The target is the Veg protein.

Target sequence: MSTRLTLNSIRKSIEDHVGEKVKLRANGGRKKILENEGILESVHPSIFVVRLQKDTQRKVTYSYSDVLTKTVQLDFVG

Starting binder, a 90-residue minibinder: MSKLEILRLKIKEVAEEIFKDLGINPSEALKDPIQFKISGNLSIVMMKDKNGRVDIRIILIPGYEFDENYTINKFRAMAREYLKAWKASQ

Modelled complex:
């Protein structure tokens, strides 16, 4: 039986990493890759918030659906 | 008026509506700017101006286009959820 990736499974996998350092890679289309690092600050039902390492006065909110579609890719490095 | 400026103004109206609906003072909720990743090529930054009112900046990668309705609807959902969570944490 294969395991299918779902929004709920993505949210559950991310929830365990609140407070941890995360690398984010966003595919900007036309093969552009945008990388950021930060701390996973909080998780919510359909979004999560990352506080950027280089600009701690800036928070970025992402949707789990963008992780599902691989528009944003996460790597917990800690 | 450019299509991007039209979007910015519509997003500002949506944000103002959310703050009013939730009873949240923008100057308190926006001490730090908050960025919403809408797509791989478009982000919306919500911040306050010098008077403590909502200000909106659109970040679009040059050469890319956007779907206005999709952008507005996704921003509304993400911002409402963020601000509800912020209010609950106060």
């Amino acid at each position: 039986m294969s395991t299918r990736l779902t929004l709920n499974s993505i949210r559950k996998s991310i929830e365990d990493h609140v407070g941890e350092k995360v690398k984010l890679r966003a595919n900007g289309g036309r093969k552009k890759i945008l990388e950021n690092e930060g701390i996973l600050e909080s998780v919510h039902p359909s979004i999560f918030v990352v506080r950027l390492q280089k600009d701690t006065q800036r928070k970025v909110t992402y949707s789990y659906s963008d992780v599902l579609t691989k528009t944003v890719q996460l790597d917990f490095v800690g | 008026m450019s299509k991007l400026e039209i979007l910015r103004l519509k997003i500002k109206e949506v944000a103002e509506e959310i703050f009013k609906d939730l009873g949240i003072n923008p100057s308190e909720a926006l001490k730090d700017p908050i960025q919403f990743k809408i797509s791989g090529n478009l982000s919306i930054v919500m911040m306050k101006d010098k008077n403590g009112r909502v200000d909106i900046r659109i970040i679009l990668i040059p050469g890319y286009e956007f779907d206005e309705n999709y952008t507005i609807n996704k921003f509304r959902a993400m911002a409402r959820e963020y601000l509800k969570a912020w209010k609950a944490s106060q």

Every structure and every effect on binding described here comes from computation, not from experiment.

## Variant 1: Y82W

Tyr82, on the binder's second helix, packs against the target's Val49 and hydrogen-bonds to its Lys59. With Y82W, predicted affinity comes out even with the starting design, which remains the parent. Tryptophan loses the hydrogen bond and only grazes the target's Ile47, Val49 and Thr61, so the larger ring seems to offer no net gain.

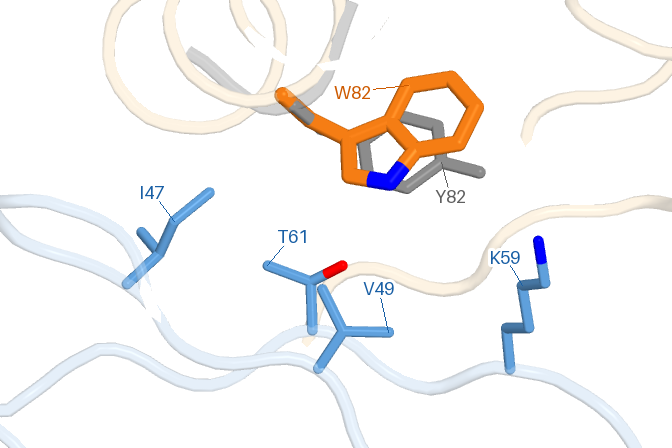
Y82W near the target's Ile47, Val49, Lys59 and Thr61, with the old side chain gray, the new one orange and target residues blue. The close-ups each come from a single predicted structure, whose polar contacts are dashed; the description keeps to bonds found in a majority of the models.

## Variant 2: I59E

Ile59, on the binder's third strand, has no lasting contact with the target. With I59E, modelled engagement intensifies, and this variant becomes the parent. Glu59 forms a salt bridge with the target's Arg58. The binder's Arg57 now also lies near that arginine, but the new charge pair apparently outweighs any repulsion.

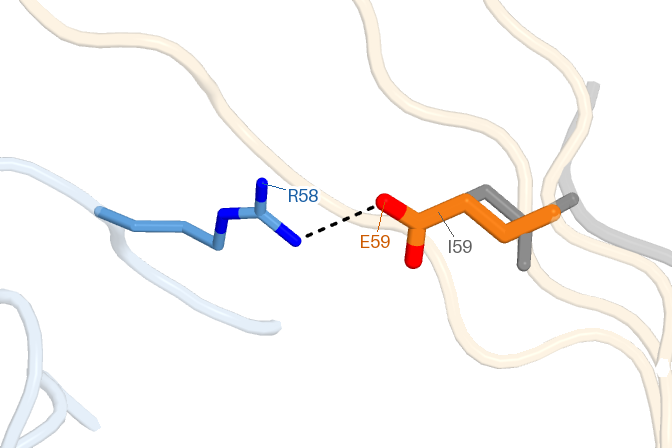
I59E beside the target's Arg58.

## Variant 3: V45L

Val45, on the binder's second strand, just brushes the target's Arg58. V45L leaves predicted affinity unaltered and is not kept. The longer leucine does pack against Arg58, but this extra contact appears to be worth little.

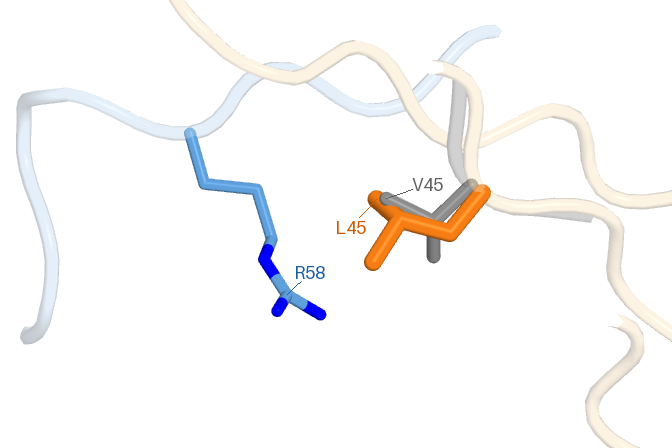
V45L beside the target's Arg58.

## Variant 4: S39V

Ser39, on the binder's first strand, lightly touches the target's Thr71. With S39V, the binder is expected to grip about as well as the parent, which stays. Valine makes no lasting contact, suggesting that the serine's touch contributes little.

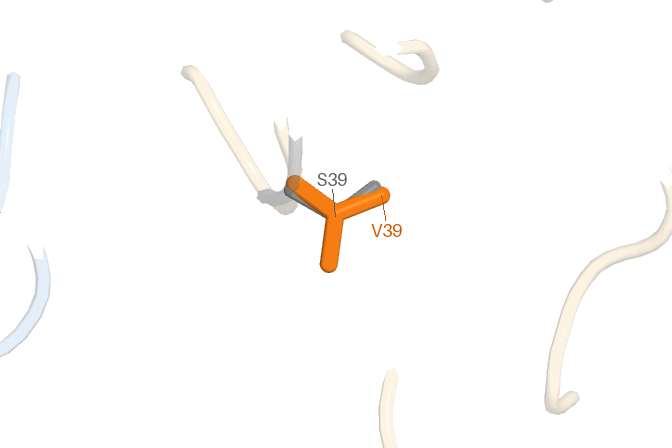
S39V, with no target residue close enough to draw.

## Variant 5: V45A

V45A shortens the binder side chain that brushes the target's Arg58. Binding-wise, the variant is predicted to be unchanged, and the parent stays. Alanine loses the contact, and a backbone hydrogen bond between the binder's Pro33 and the target's Lys59 also disappears. Since larger and smaller residues fare alike, position 45 looks permissive.

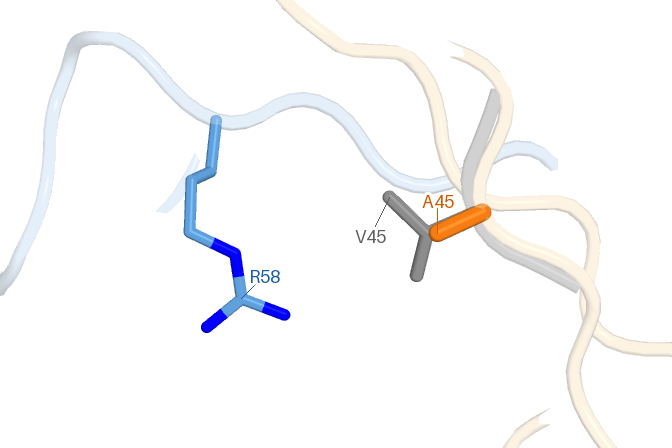
V45A beside the target's Arg58.

## Variant 6: S39L

S39L puts a larger hydrophobic residue in place of the binder serine that skims the target's Thr71. The mutation is computed to preserve affinity and is not carried forward. Like valine, leucine finds no steady partner, probably because there is little here to pack against.

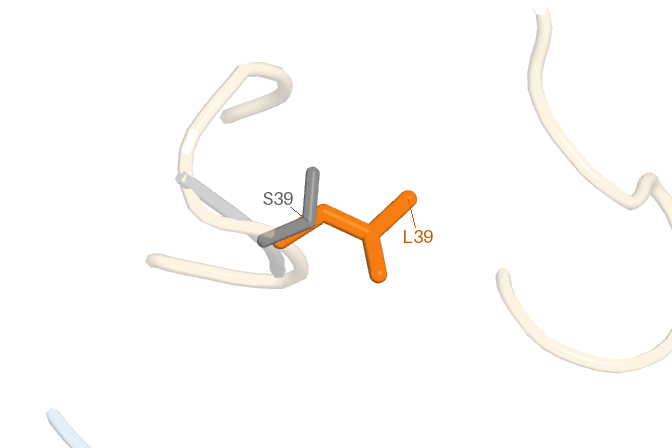
S39L, with no target residue close enough to draw.

## Variant 7: E81R

Glu81, on the binder's second helix, packs against the target's His44, Pro45, Ser46 and Ile47, and hydrogen-bonds to the side chain and backbone of Ser46. With E81R, predicted affinity comes out behind the parent's, so the mutation is dropped. The binder adopts a different pose, in which Arg81 has no stable contact. Arginine, a hydrogen-bond donor, probably cannot replace a carboxylate that accepts bonds from this loop.

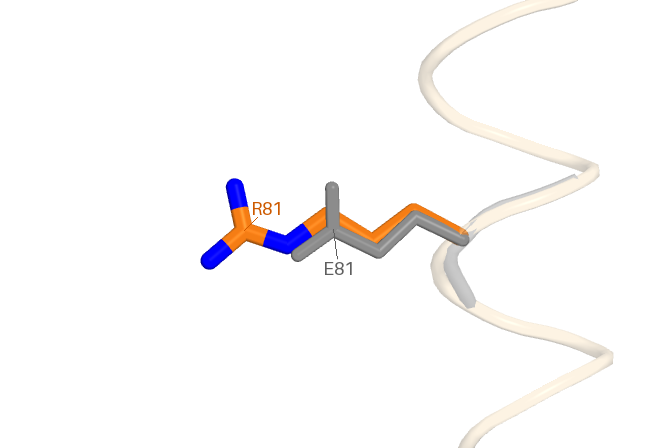
E81R, with the old binder laid onto the new pose and no target residue close enough to draw.

## Variant 8: I38Y

Ile38, on the binder's first strand, makes only glancing contact with the target's Asp66. With I38Y, modelled engagement fades sharply, and the parent stays. Tyrosine has no steady target contact, and the binder's Tyr64 loses its hydrogen bond to the backbone of the target's Arg30. These changes hardly explain so large a drop; the ring may disturb the binder's own packing.

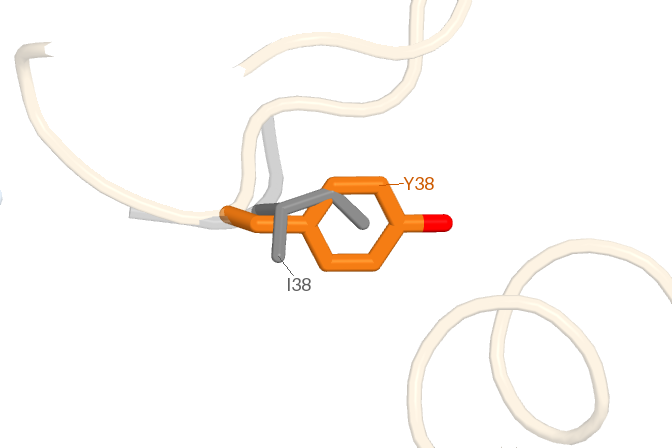
I38Y, with no target residue close enough to draw.

## Variant 9: E81D

E81D keeps the charge but shortens the binder side chain lying against the target's His44 to Ile47. Predicted affinity is severely compromised, and Glu81 stays. Aspartate still hydrogen-bonds to the target's Ser46 and packs on Pro45 and Ile47, but no longer on His44 or Ser46.

Elsewhere, the binder's Ile34 leaves the target's Val60, while its Gln35 gains a backbone hydrogen bond to the target's Thr61. Reach seems to matter as well as charge, perhaps because a shorter side chain forces the interface to adjust.

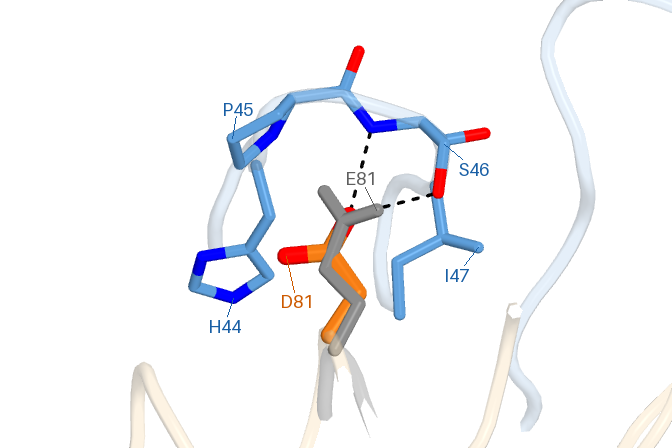
E81D against the target's His44, Pro45, Ser46 and Ile47.

## Variant 10: K37P

Lys37, on the binder's first strand, pairs backbone to backbone with the target's Thr61 and packs on its Tyr62. With K37P, the binder is expected to grip worse, so the parent stays. Proline packs on the target's Val60 and Tyr62 but loses the pairing, as suits a residue with no backbone NH.

The binder's Gln35 and Tyr82 gain contacts with the target's Thr61, while its Ile34 slips off the target's Val60. The interrupted strand pairing is the likeliest cost.

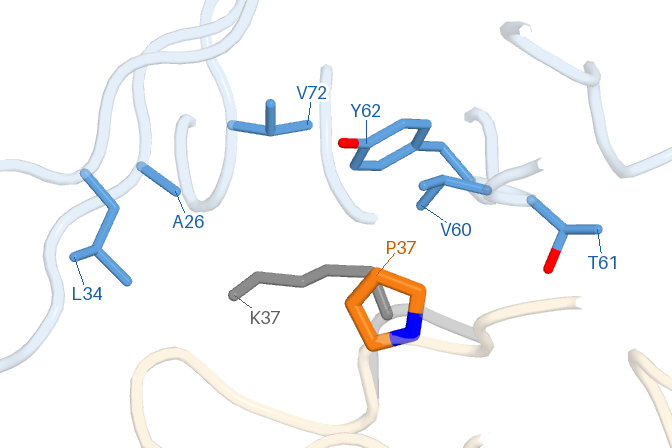
K37P among the target's Val60, Thr61, Tyr62 and neighboring residues.

## Variant 11: Q35R

Gln35, on the binder's first strand, hydrogen-bonds to the target's Arg58, packs on Arg58 and Val60, and pairs with the backbone of Lys59 and Thr61. Binding-wise, Q35R is predicted to be badly impaired, and it is discarded. Arginine keeps the pairing but sets a positive charge beside the target's Arg58, and the salt bridge from the binder's Glu59 is lost.

Hydrogen bonds from the binder's Pro33 and Tyr64 to the backbone of the target's Lys59 and Gly28, respectively, go too. Charge repulsion is the probable trigger.

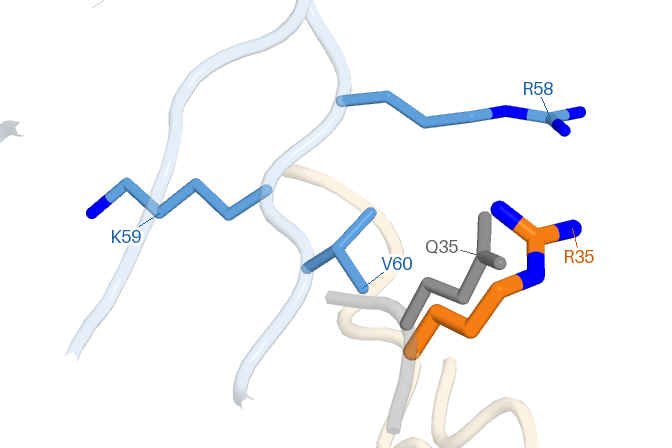
Q35R beside the target's Arg58, Lys59 and Val60.

## Variant 12: I34Y

Ile34, on the binder's first strand, packs against the target's Lys59 and Val60. I34Y is computed to lower affinity greatly and is not kept. Tyrosine only skims Lys59. The binder's Asp32 also loses its hold on the target's Arg51 and Gln57, and neighboring Pro33 loses its backbone pairing. The ring is probably too bulky to let this end of the strand lie flush.

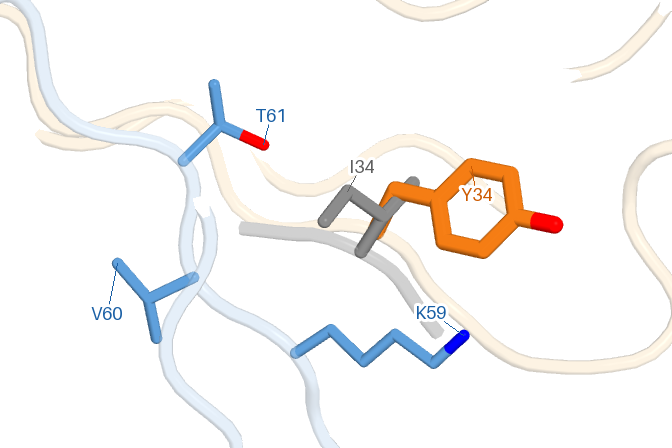
I34Y near the target's Lys59, Val60 and Thr61.

## Variant 13: D32A

Asp32, in a binder loop, forms a salt bridge with the target's Arg51 and packs on its Gln57. With D32A, predicted affinity comes out even, and the parent stays. Alanine keeps the packing without the salt bridge. That charge pair seems dispensable, so its loss alone is unlikely to explain the I34Y result.

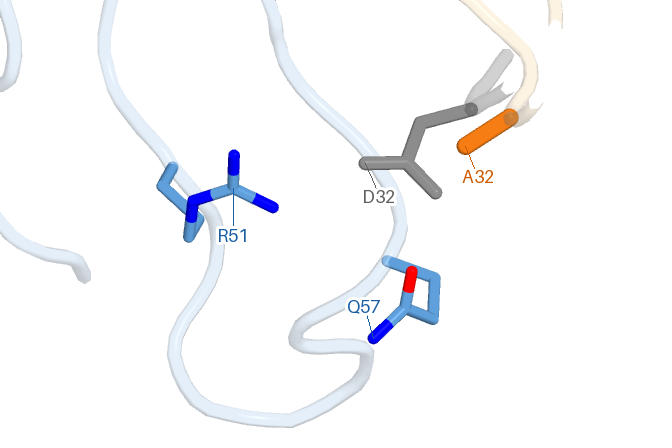
D32A near the target's Arg51 and Gln57.

## Variant 14: D32N

D32N keeps the shape of the binder aspartate that meets the target's Arg51 and Gln57, but removes its charge. Modelled engagement remains steady, and Asp32 is retained. Asparagine packs on Gln57 with no salt bridge, echoing alanine. The hydrogen bond from the binder's Tyr64 to the target's Arg30 backbone also disappears, at no evident cost.

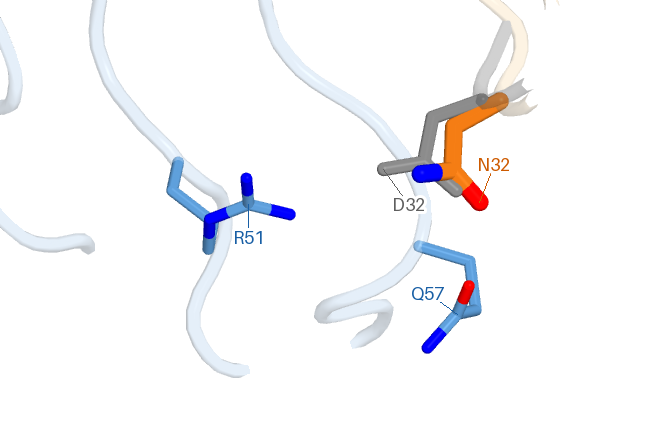
D32N near the target's Arg51 and Gln57.

## Variant 15: G63Q

Gly63, in a binder loop, hydrogen-bonds through its backbone to the target's Arg30. G63Q leaves predicted affinity unaltered and is not adopted. Glutamine only grazes Arg30, so the original bond appears to matter little.

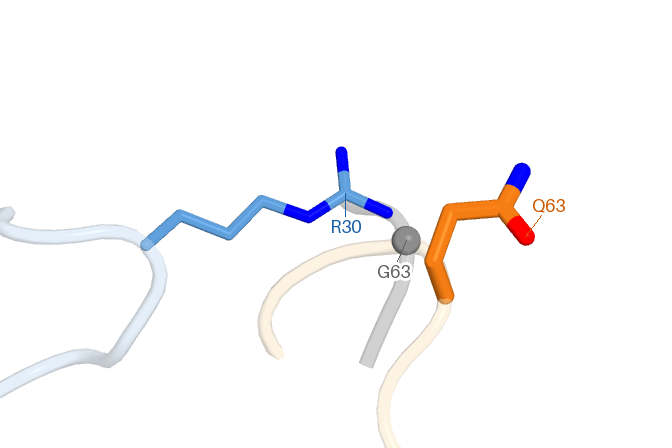
G63Q beside the target's Arg30.

## Variant 16: E81T

E81T swaps the binder glutamate that bonds to the target's Ser46 for a short, neutral, branched residue. The binder is expected to grip far worse, and the parent stays. The pose changes, leaving Thr81 without a lasting contact. Together with arginine and aspartate, this suggests the site needs both glutamate's length and its carboxylate.

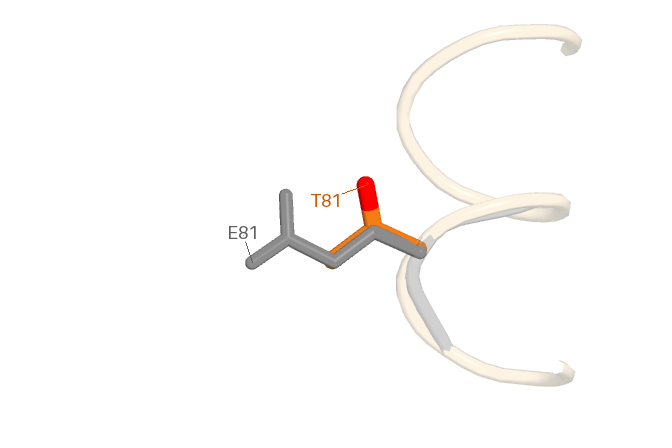
E81T, with the old binder laid onto the new pose and no target residue close enough to draw.

## Variant 17: M78Y

Met78, on the binder's second helix, packs against the target's Ile47, Thr61 and Tyr62. Binding-wise, M78Y is predicted to be impaired, so methionine stays. Tyrosine keeps Ile47 but trades Thr61 and Tyr62 for Ser63.

Among other shifts, the binder's Ile34 moves from the target's Val60 to Thr61, and the binder's Tyr64 loses its bond to the target's Gly28. A flexible methionine probably fits this patch better than a rigid ring.

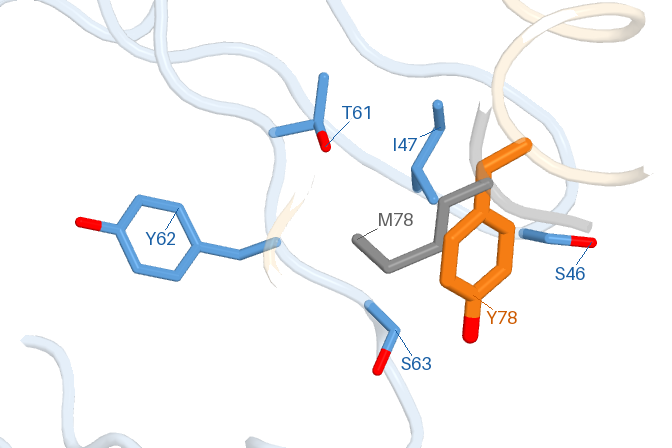
M78Y among the target's Ser46, Ile47, Thr61, Tyr62 and Ser63.

## Variant 18: K37F

K37F places an aromatic ring where the binder's lysine packs on the target's Tyr62 and pairs with the backbone of Thr61. The mutation is computed to enhance affinity, and this variant becomes the parent. Unlike proline, phenylalanine preserves the pairing. It also extends its packing beyond Tyr62 to the target's Ala26, Asp66, Thr71 and Val72, likely covering nonpolar surface that lysine leaves unused.

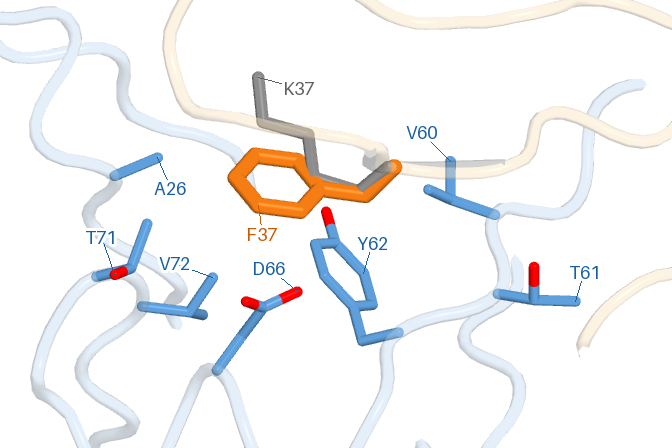
K37F among the target's Ala26, Tyr62, Asp66, Thr71, Val72 and neighboring residues.

## What the predictions favor

The best design carries I59E and K37F. Its interface is modelled with confidence, and it is predicted to bind far better than the starting design.

Final sequence: MSKLEILRLKIKEVAEEIFKDLGINPSEALKDPIQFFISGNLSIVMMKDKNGRVDIRIELIPGYEFDENYTINKFRAMAREYLKAWKASQ

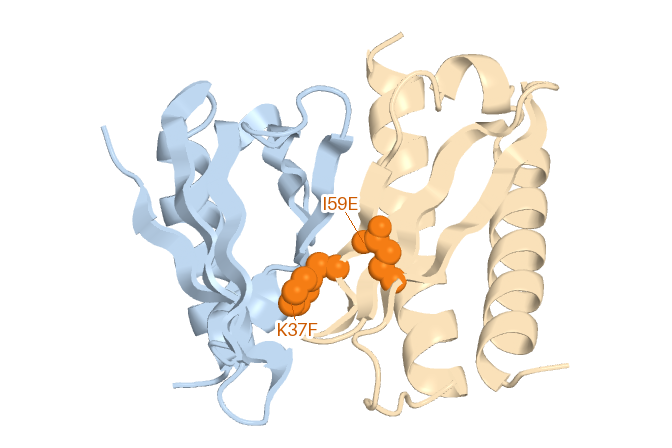
The final complex, with the target pale blue, the binder pale orange and the side chains that differ from the start as orange spheres.

The predictions favor a binder strand that pairs with the target's backbone at Lys59 and Thr61. Along that strand, they prefer isoleucine to tyrosine at 34 and 38, neutral glutamine to arginine at 35, and phenylalanine at 37 to cover the patch around the target's Tyr62 and Val72. Glutamate at binder position 59 complements the target's Arg58.

On the binder's second helix, they favor flexible methionine at 78 against the target's Ile47, and glutamate at 81 for the loop around the target's Ser46. Binder positions 32, 39, 45, 63 and 82 tolerate the substitutions tried, without gaining from them.

The changes to avoid are another positive charge beside the target's Arg58, proline at binder position 37, tyrosine at 34, 38 or 78, and shortening or reversing the charge of the binder's Glu81.